# Shaping a minibinder for a HicB family antitoxin

The target is a type II toxin-antitoxin system HicB family antitoxin from Dethiobacteraceae: MADRYIFPAIFYPPEQEGFDYCVLFPDLDVATQGETLQQALDMAKELLELTLYGLEEDGEKIPTATDPSKIALDKPGAFISLVSVHMPLVRAEIAQHFVRKTVTLPKWLNDIAEDAGVNFSRSLQTALRLKLDASEPPVNTKPKQKKRRLSEKRPKPA

The starting design is an 88-residue minibinder: SESFADVFPENHELFRPLFKYEHKLRRLVRQGGKNARRNKRAWKRYRKGFKKVMKAFREAKENGDDTSEGEELLRALIREVREVVESQ

Folding the sequences together gives this model.
């Protein structure tokens, strides 16, 4: 199994107000939609991740991506975007392998968060996902383990 | 490979109710947890069902037939996914 995949996706802009962006992966025969371009891109990336995960889990062959220059676009305004995924991150997230981390917080922040019923573990995971999606700076990598951003830099969630 | 690009964009509004539930099913798969096995099976069934729906739309276009068979399959798929999502 490869760790990285890039597939072309066809984006169809909404025809009128109230319609969504539609996205189709021609090599995988899966589709999704989003109310905005950003949401459609986010939905497309997640769809690709879970489609490839499902194919891996079922032992099915993952098709070779078509060269985007060979994809004909016959609908006005349609365009191609390349969607990249990093499968080790997807596999780890779905397997839900948890580790323990010890952190220190200012007392005032801890007290307010506890009074509000905040789930610290989930809040930390959300913040880390946002940070990783916003940038993927070079880090000291451990042998055979790398963490990579799977989306472009943007505020989360959309 | 054979693409659904010829038929999906022309029929995409019929798929809006499906994608609503598909987005929810994807979240369930990603969560894992005690229902993970059921949700992974539902995701596999969804992927196969979507291809069946799109094949029916493509065959109708190729034969000059209406889209009623594809629409029937689509409604069945929507019901199946909705049931999984709403049971959780």
């Amino acid at each position: 199994m490869a760790d990285r995949y890039i597939f072309p996706a066809i984006f169809y802009p909404p025809e009128q107000e109230g319609f969504d962006y539609c996205v189709l992966f021609p090599d995988l025969d899966v589709a999704t939609q989003g109310e905005t371009l950003q949401q459609a891109l986010d939905m497309a990336k997640e769809l690709l991740e879970l489609t490839l995960y499902g194919l891996e889990e079922d032992g099915e062959k993952i098709p070779t991506a078509t060269d985007p220059s060979k994809i004909a676009l016959d609908k006005p305004g349609a365009f191609i975007s390349l969607v990249s995924v990093h499968m080790p991150l997807v596999r780890a997230e779905i397997a839900q392998h948890f580790v323990r981390k010890t952190v220190t917080l200012p007392k005032w922040l801890n007290d307010i968060a506890e009074d509000a019923g905040v789930n610290f573990s989930r809040s930390l995971q959300t913040a880390l996902r946002l940070k990783l999606d916003a940038s993927e700076p070079p880090v000291n990598t451990k042998p055979k383990q790398k963490k990579r951003r799977l989306s472009e830099k943007r505020p989360k969630p959309a | 490979s054979e693409s659904f690009a010829d038929v999906f964009p022309e029929n995409h509004e019929l798929f809006r109710p499906l994608f609503k539930y598909e987005h929810k099913l994807r979240r369930l798969v990603r969560q894992g947890g005690k229902n993970a096995r059921r949700n992974k099976r539902a995701w596999k069934r969804y992927r196969k069902g979507f291809k069946k729906v799109m094949k029916a739309f493509r065959e109708a276009k190729e034969n000059g037939d209406d889209t009623s068979e594809g629409e029937e399959l689509l409604r069945a798929l929507i019901r199946e996914v909705r049931e999984v999502v709403e049971s959780q």

The binder's first two helices lie across a site with two parts. The target's strands offer C22, L24 and the stretch from D29 to Q33, while a target helix presents nonpolar M43, L47 and L50 among acidic residues such as E46, E49 and D58.

All structures and outcomes here are computed predictions, not measurements. Each variant is built on and compared with the template, the best design so far. Swaps are always in the binder.

## 1. H12V, E22R, R30E

Together, H12V, E22R and R30E underperform the template by a wide margin in silico. The variant cannot be placed reliably, so its contacts are unknown. Binder R30 forms salt bridges with target E49 and E93, and a glutamate would plausibly repel both, though the other swaps may share the blame.

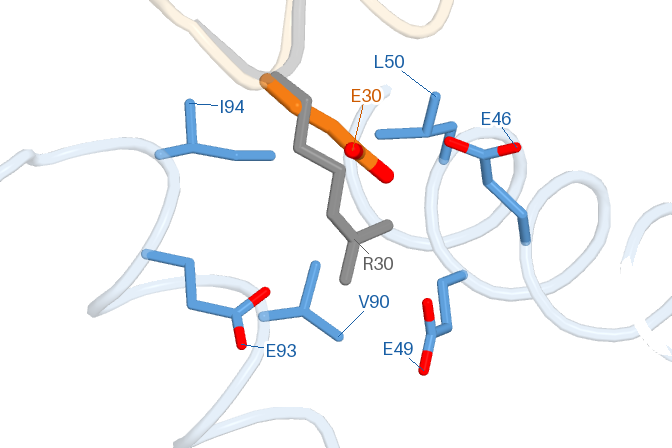
R30E laid onto the template's pose, with the old side chain gray, the new one orange and target residues, including E49 and E93, blue. The close-ups each come from a single predicted structure, whose polar contacts are dashed; the description keeps to bonds found in a majority of the models.

## 2. F19S

F19S matches the template, which stays in place. In helix 1, the phenylalanine rests against target A31, T32 and Q33, whereas serine keeps only Q33. New contacts from binder F8 and H12 may make up the difference.

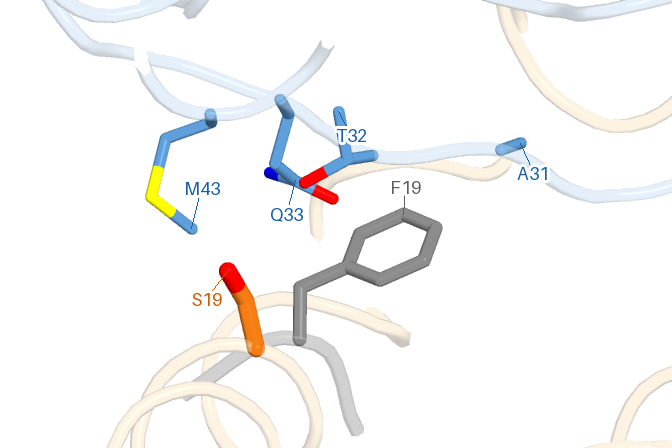
F19S beside target A31, T32, Q33 and M43.

## 3. F19E

F19E also comes out level. The glutamate gives up target A31 but hydrogen-bonds to T32 and touches Q33 and M43. In this template, the position apparently does not need an aromatic ring.

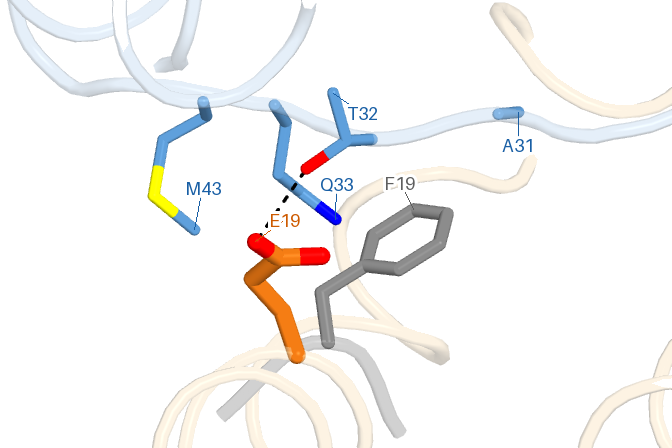
F19E with target A31, T32, Q33 and M43.

## 4. P9Q, H12F, R47E

The combination of P9Q, H12F and R47E underperforms in silico. Binder position 9 moves from target Y12 and K75 to E15, and position 12 from target C22 to F19 and D20. In helix 2, R47E removes a salt bridge to target D58. Bringing an acid toward that acidic helix is a plausible cost, but its effect is not isolated.

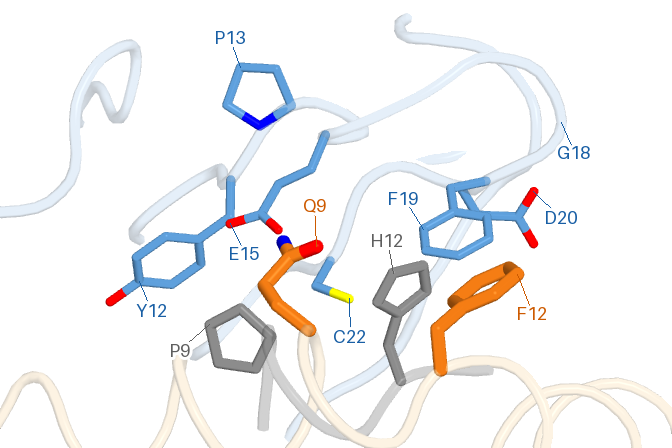
P9Q and H12F near target Y12, E15, F19 and D20, with the old binder laid onto the new pose.

## 5. S3R, F8Y, H23L

With S3R, F8Y and H23L, the prediction hardly moves. Binder Y8 gains hydrogen bonds to target Q33 and the T32 backbone, while binder L23 loses the histidine's bond to T32. The new arginine finds no lasting partner. Gains and losses may cancel.

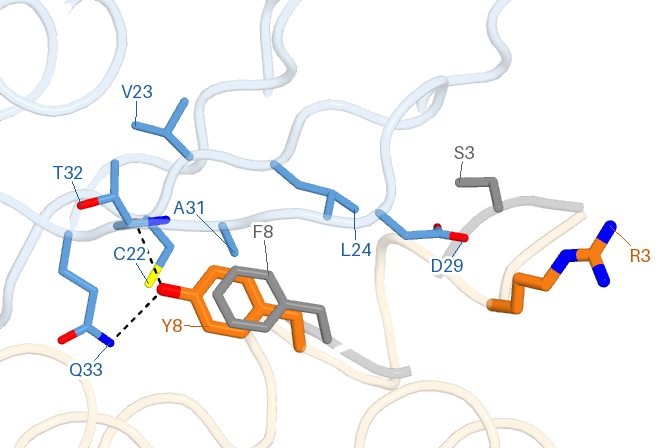
F8Y and S3R with target C22, D29, T32 and Q33.

## 6. S3P, F4Y, F50L

The variant carrying S3P, F4Y and F50L heavily underperforms in silico, and no dependable binding arrangement emerges. In the template, binder F4 touches target D29, and binder F50 covers target D29, V30 and A31. A smaller leucine may cover that strand poorly, although any of the swaps could be responsible.

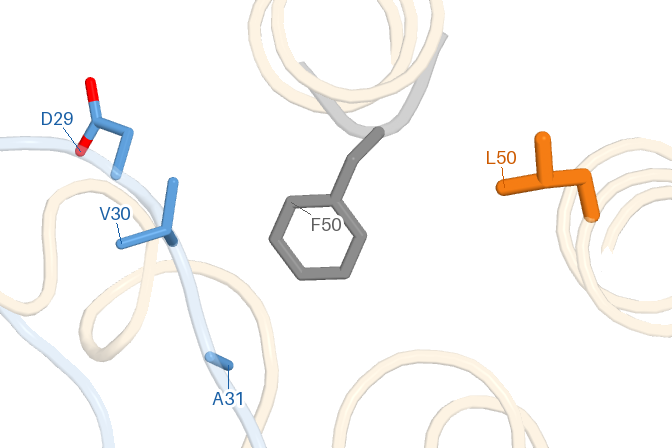
F50L laid onto the template's pose beside target D29, V30 and A31.

## 7. P9N, H12Y, R16H

P9N, H12Y and R16H jointly outperform the template in silico, and all are carried forward. Binder N9 trades proline's contacts with target Y12 and K75 for a hydrogen bond to E15. Binder Y12 leaves target C22 to lie against target F19 and bond to the D20 backbone. Binder H16 gives up arginine's links to target G18 and D20 and hydrogen-bonds to Q33. This rearranged polar network may seat helix 1 better, but no single swap can take the credit.

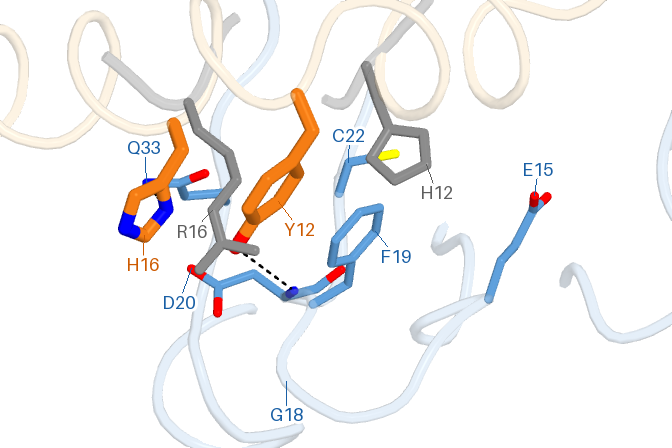
R16H and H12Y among target G18, F19, D20, C22 and Q33.

## 8. F15N, F19T, R58G

Against the new template, F15N, F19T and R58G underperform in silico. Binder position 15 only grazes the target either way. The threonine bonds to target Q33 but lets go of A31 and T32, and the glycine loses a salt bridge to target D29. Removing two rings while adding a flexible glycine might also loosen the binder's helices.

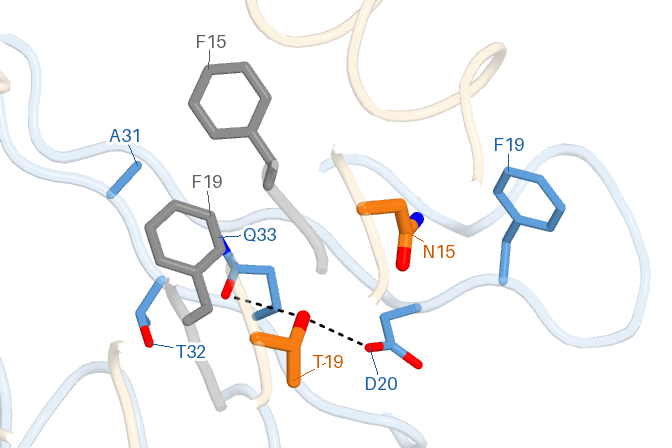
F19T and F15N near target D20, A31, T32 and Q33.

## 9. K40R

K40R ties with the template. Arginine keeps the positive charge in helix 2 and still leans on target Y53. Lysine's hydrogen bond to that tyrosine disappears, suggesting it is dispensable.

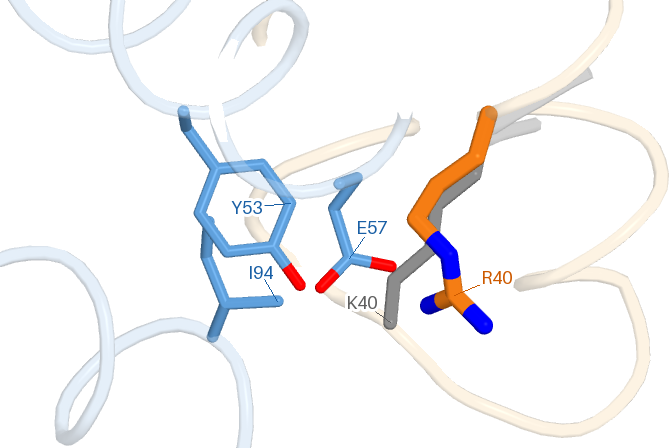
K40R beside target Y53, E57 and I94.

## 10. E2K

E2K makes no appreciable difference. Neither side chain holds a contact with the target from this loop at the binder's N-terminus, which probably explains why reversing the charge is tolerated.

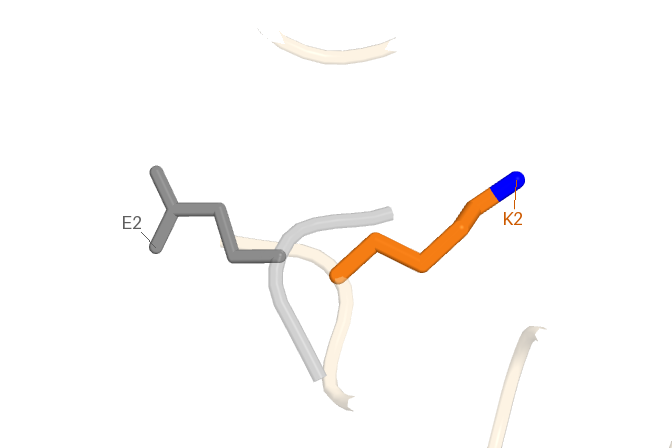
E2K, with no target residue near enough to draw.

## 11. R58H

Swapping in R58H leaves performance about where it was. The salt bridge from helix 2 to target D29 vanishes without replacement, so its loss alone is unlikely to explain variant 8.

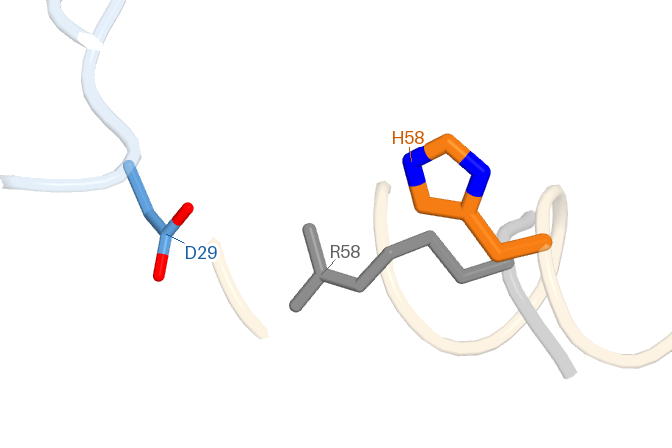
R58H and target D29.

## 12. R26H, R30H, F50Y

In silico, R26H, R30H and F50Y underperform severely. Binder H26 still meets target E46, L47 and L50 but loses the bond to the M43 backbone. Binder H30 replaces salt bridges to target E49 and E93 with hydrogen bonds, and binder Y50 only brushes target V30 and A31. Short, mostly neutral histidines probably suit this acidic patch poorly, though the tyrosine could matter too.

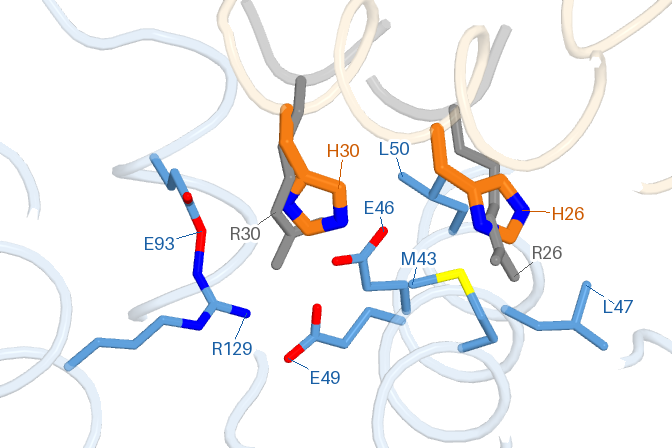
R30H and R26H with target M43, E46, E49, L50 and E93.

## 13. F8Y

On its own, F8Y outperforms in silico and becomes part of the template. The ring keeps its contacts with target C22 and Q33 and adds a hydrogen bond to Q33, while binder F4 gains contact with target Y12. Adding a bond without sacrificing packing is a likely benefit. In variant 5, the accompanying swaps or the older template may have masked it.

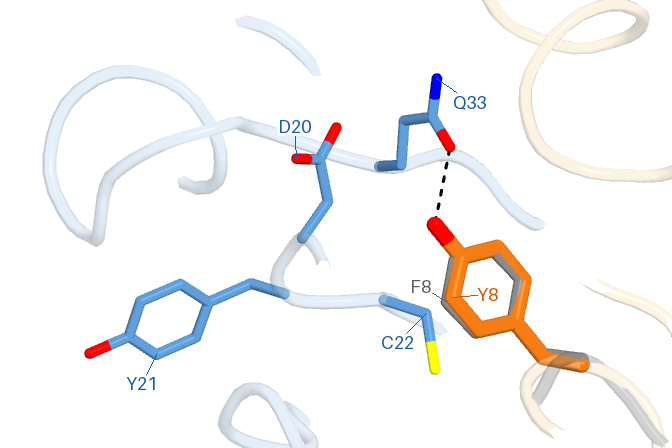
F8Y beside target D20, Y21, C22 and Q33.

## 14. K40L, K44S, E72A

K40L, K44S and E72A perform on a par with the updated template. The lysines' salt bridges to target E57 and D58 go, but the leucine rests on target Y53 and E57 and the serine hydrogen-bonds to D58, which may compensate. Binder position 72, in helix 3, has no stable target contact either way.

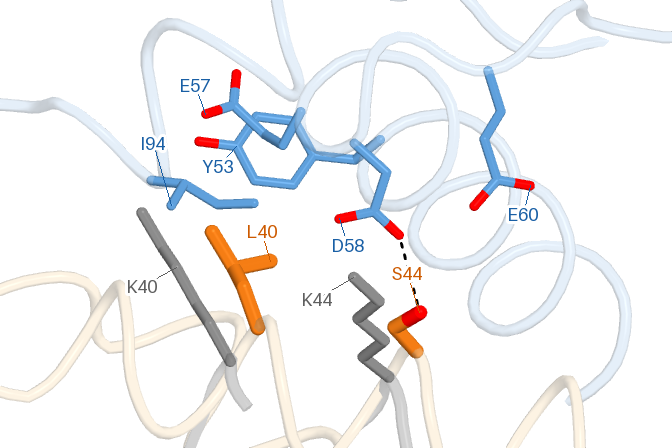
K40L and K44S near target Y53, E57 and D58.

## 15. A5G

Little changes with A5G. In helix 1, alanine's methyl group sits against target Y12 and K75, which glycine scarcely reaches. That contact seems either minor or offset by new ones elsewhere.

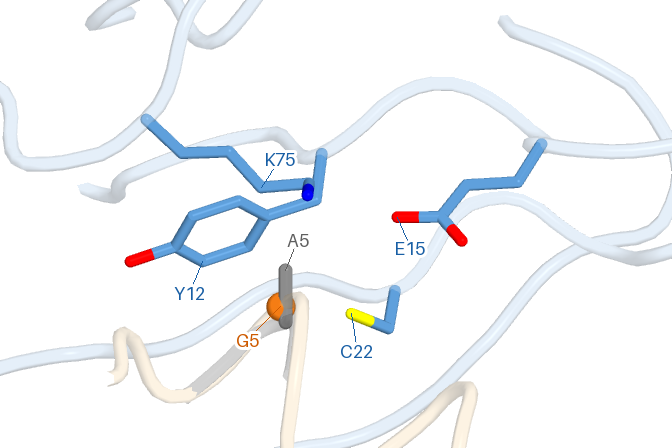
A5G with target Y12, E15, C22 and K75.

## 16. M54L

M54L draws level with the template. From helix 2, leucine settles against target D29, which methionine only skims. A nonpolar contact with a charged residue may have little to offer.

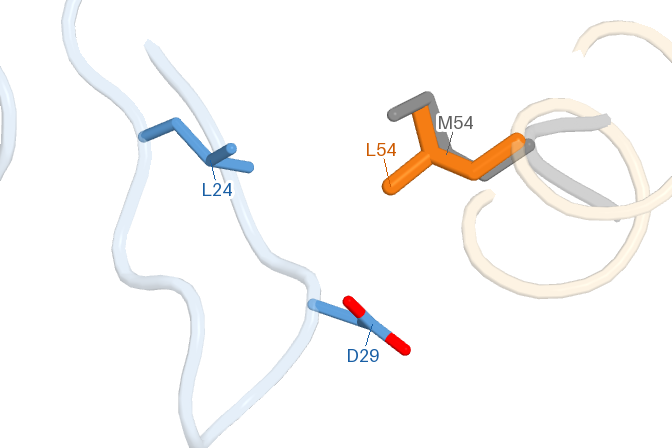
M54L beside target L24 and D29.

## 17. E13P, K44S, G70A

The result for E13P, K44S and G70A is essentially unchanged. Serine again substitutes a hydrogen bond for the salt bridge to target D58, apparently an adequate exchange. Binder positions 13 and 70 have no persistent target partner before or after.

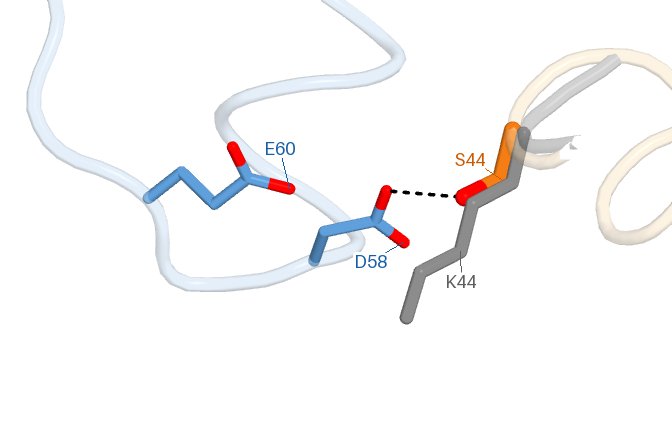
K44S near target D58 and E60.

## 18. W43F

W43F neither outperforms nor underperforms in silico. The smaller ring in helix 2 still presses on target L47 and L50 but cannot donate tryptophan's hydrogen bond to the L50 backbone. Covering the leucines appears to be enough.

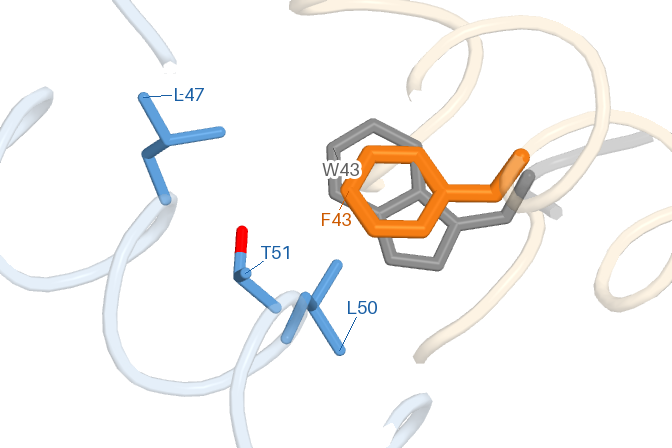
W43F against target L47, L50 and T51.

## What this target wants

The best design is variant 13, which carries F8Y, P9N, H12Y and R16H and outperforms the start in silico, with a confidently predicted interface: SESFADVYNENYELFHPLFKYEHKLRRLVRQGGKNARRNKRAWKRYRKGFKKVMKAFREAKENGDDTSEGEELLRALIREVREVVESQ

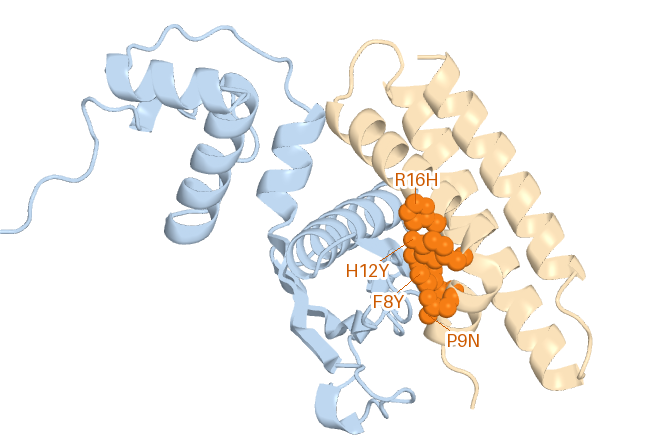
The final complex, with the target pale blue, the binder pale orange and side chains that differ from the start as orange spheres.

Along the target's strands and nearby loop, the predictions favor helix 1 side chains that both pack and hydrogen-bond. Binder Y8, which reaches target Q33, has the clearest support. Binder N9, Y12 and H16 are favored as a group, facing target E15, F19 and Q33 respectively.

Against the target's acidic helices, the predictions favor keeping binder R26, R30 and R47, with a ring at binder position 43, either tryptophan or phenylalanine, over target L47 and L50. They also favor keeping binder F50 on target V30 and A31. Binder positions 2, 5, 40, 44, 54 and 58 accept at least some substitution, as does position 19 in the starting design.

The changes to avoid in the binder are acids at 30 or 47, histidines at 26 and 30, leucine or tyrosine at 50, and stripping the rings from 15 and 19 while placing glycine at 58. Each warning comes from variants with several swaps, so the predictions count against those combinations more firmly than against any one residue.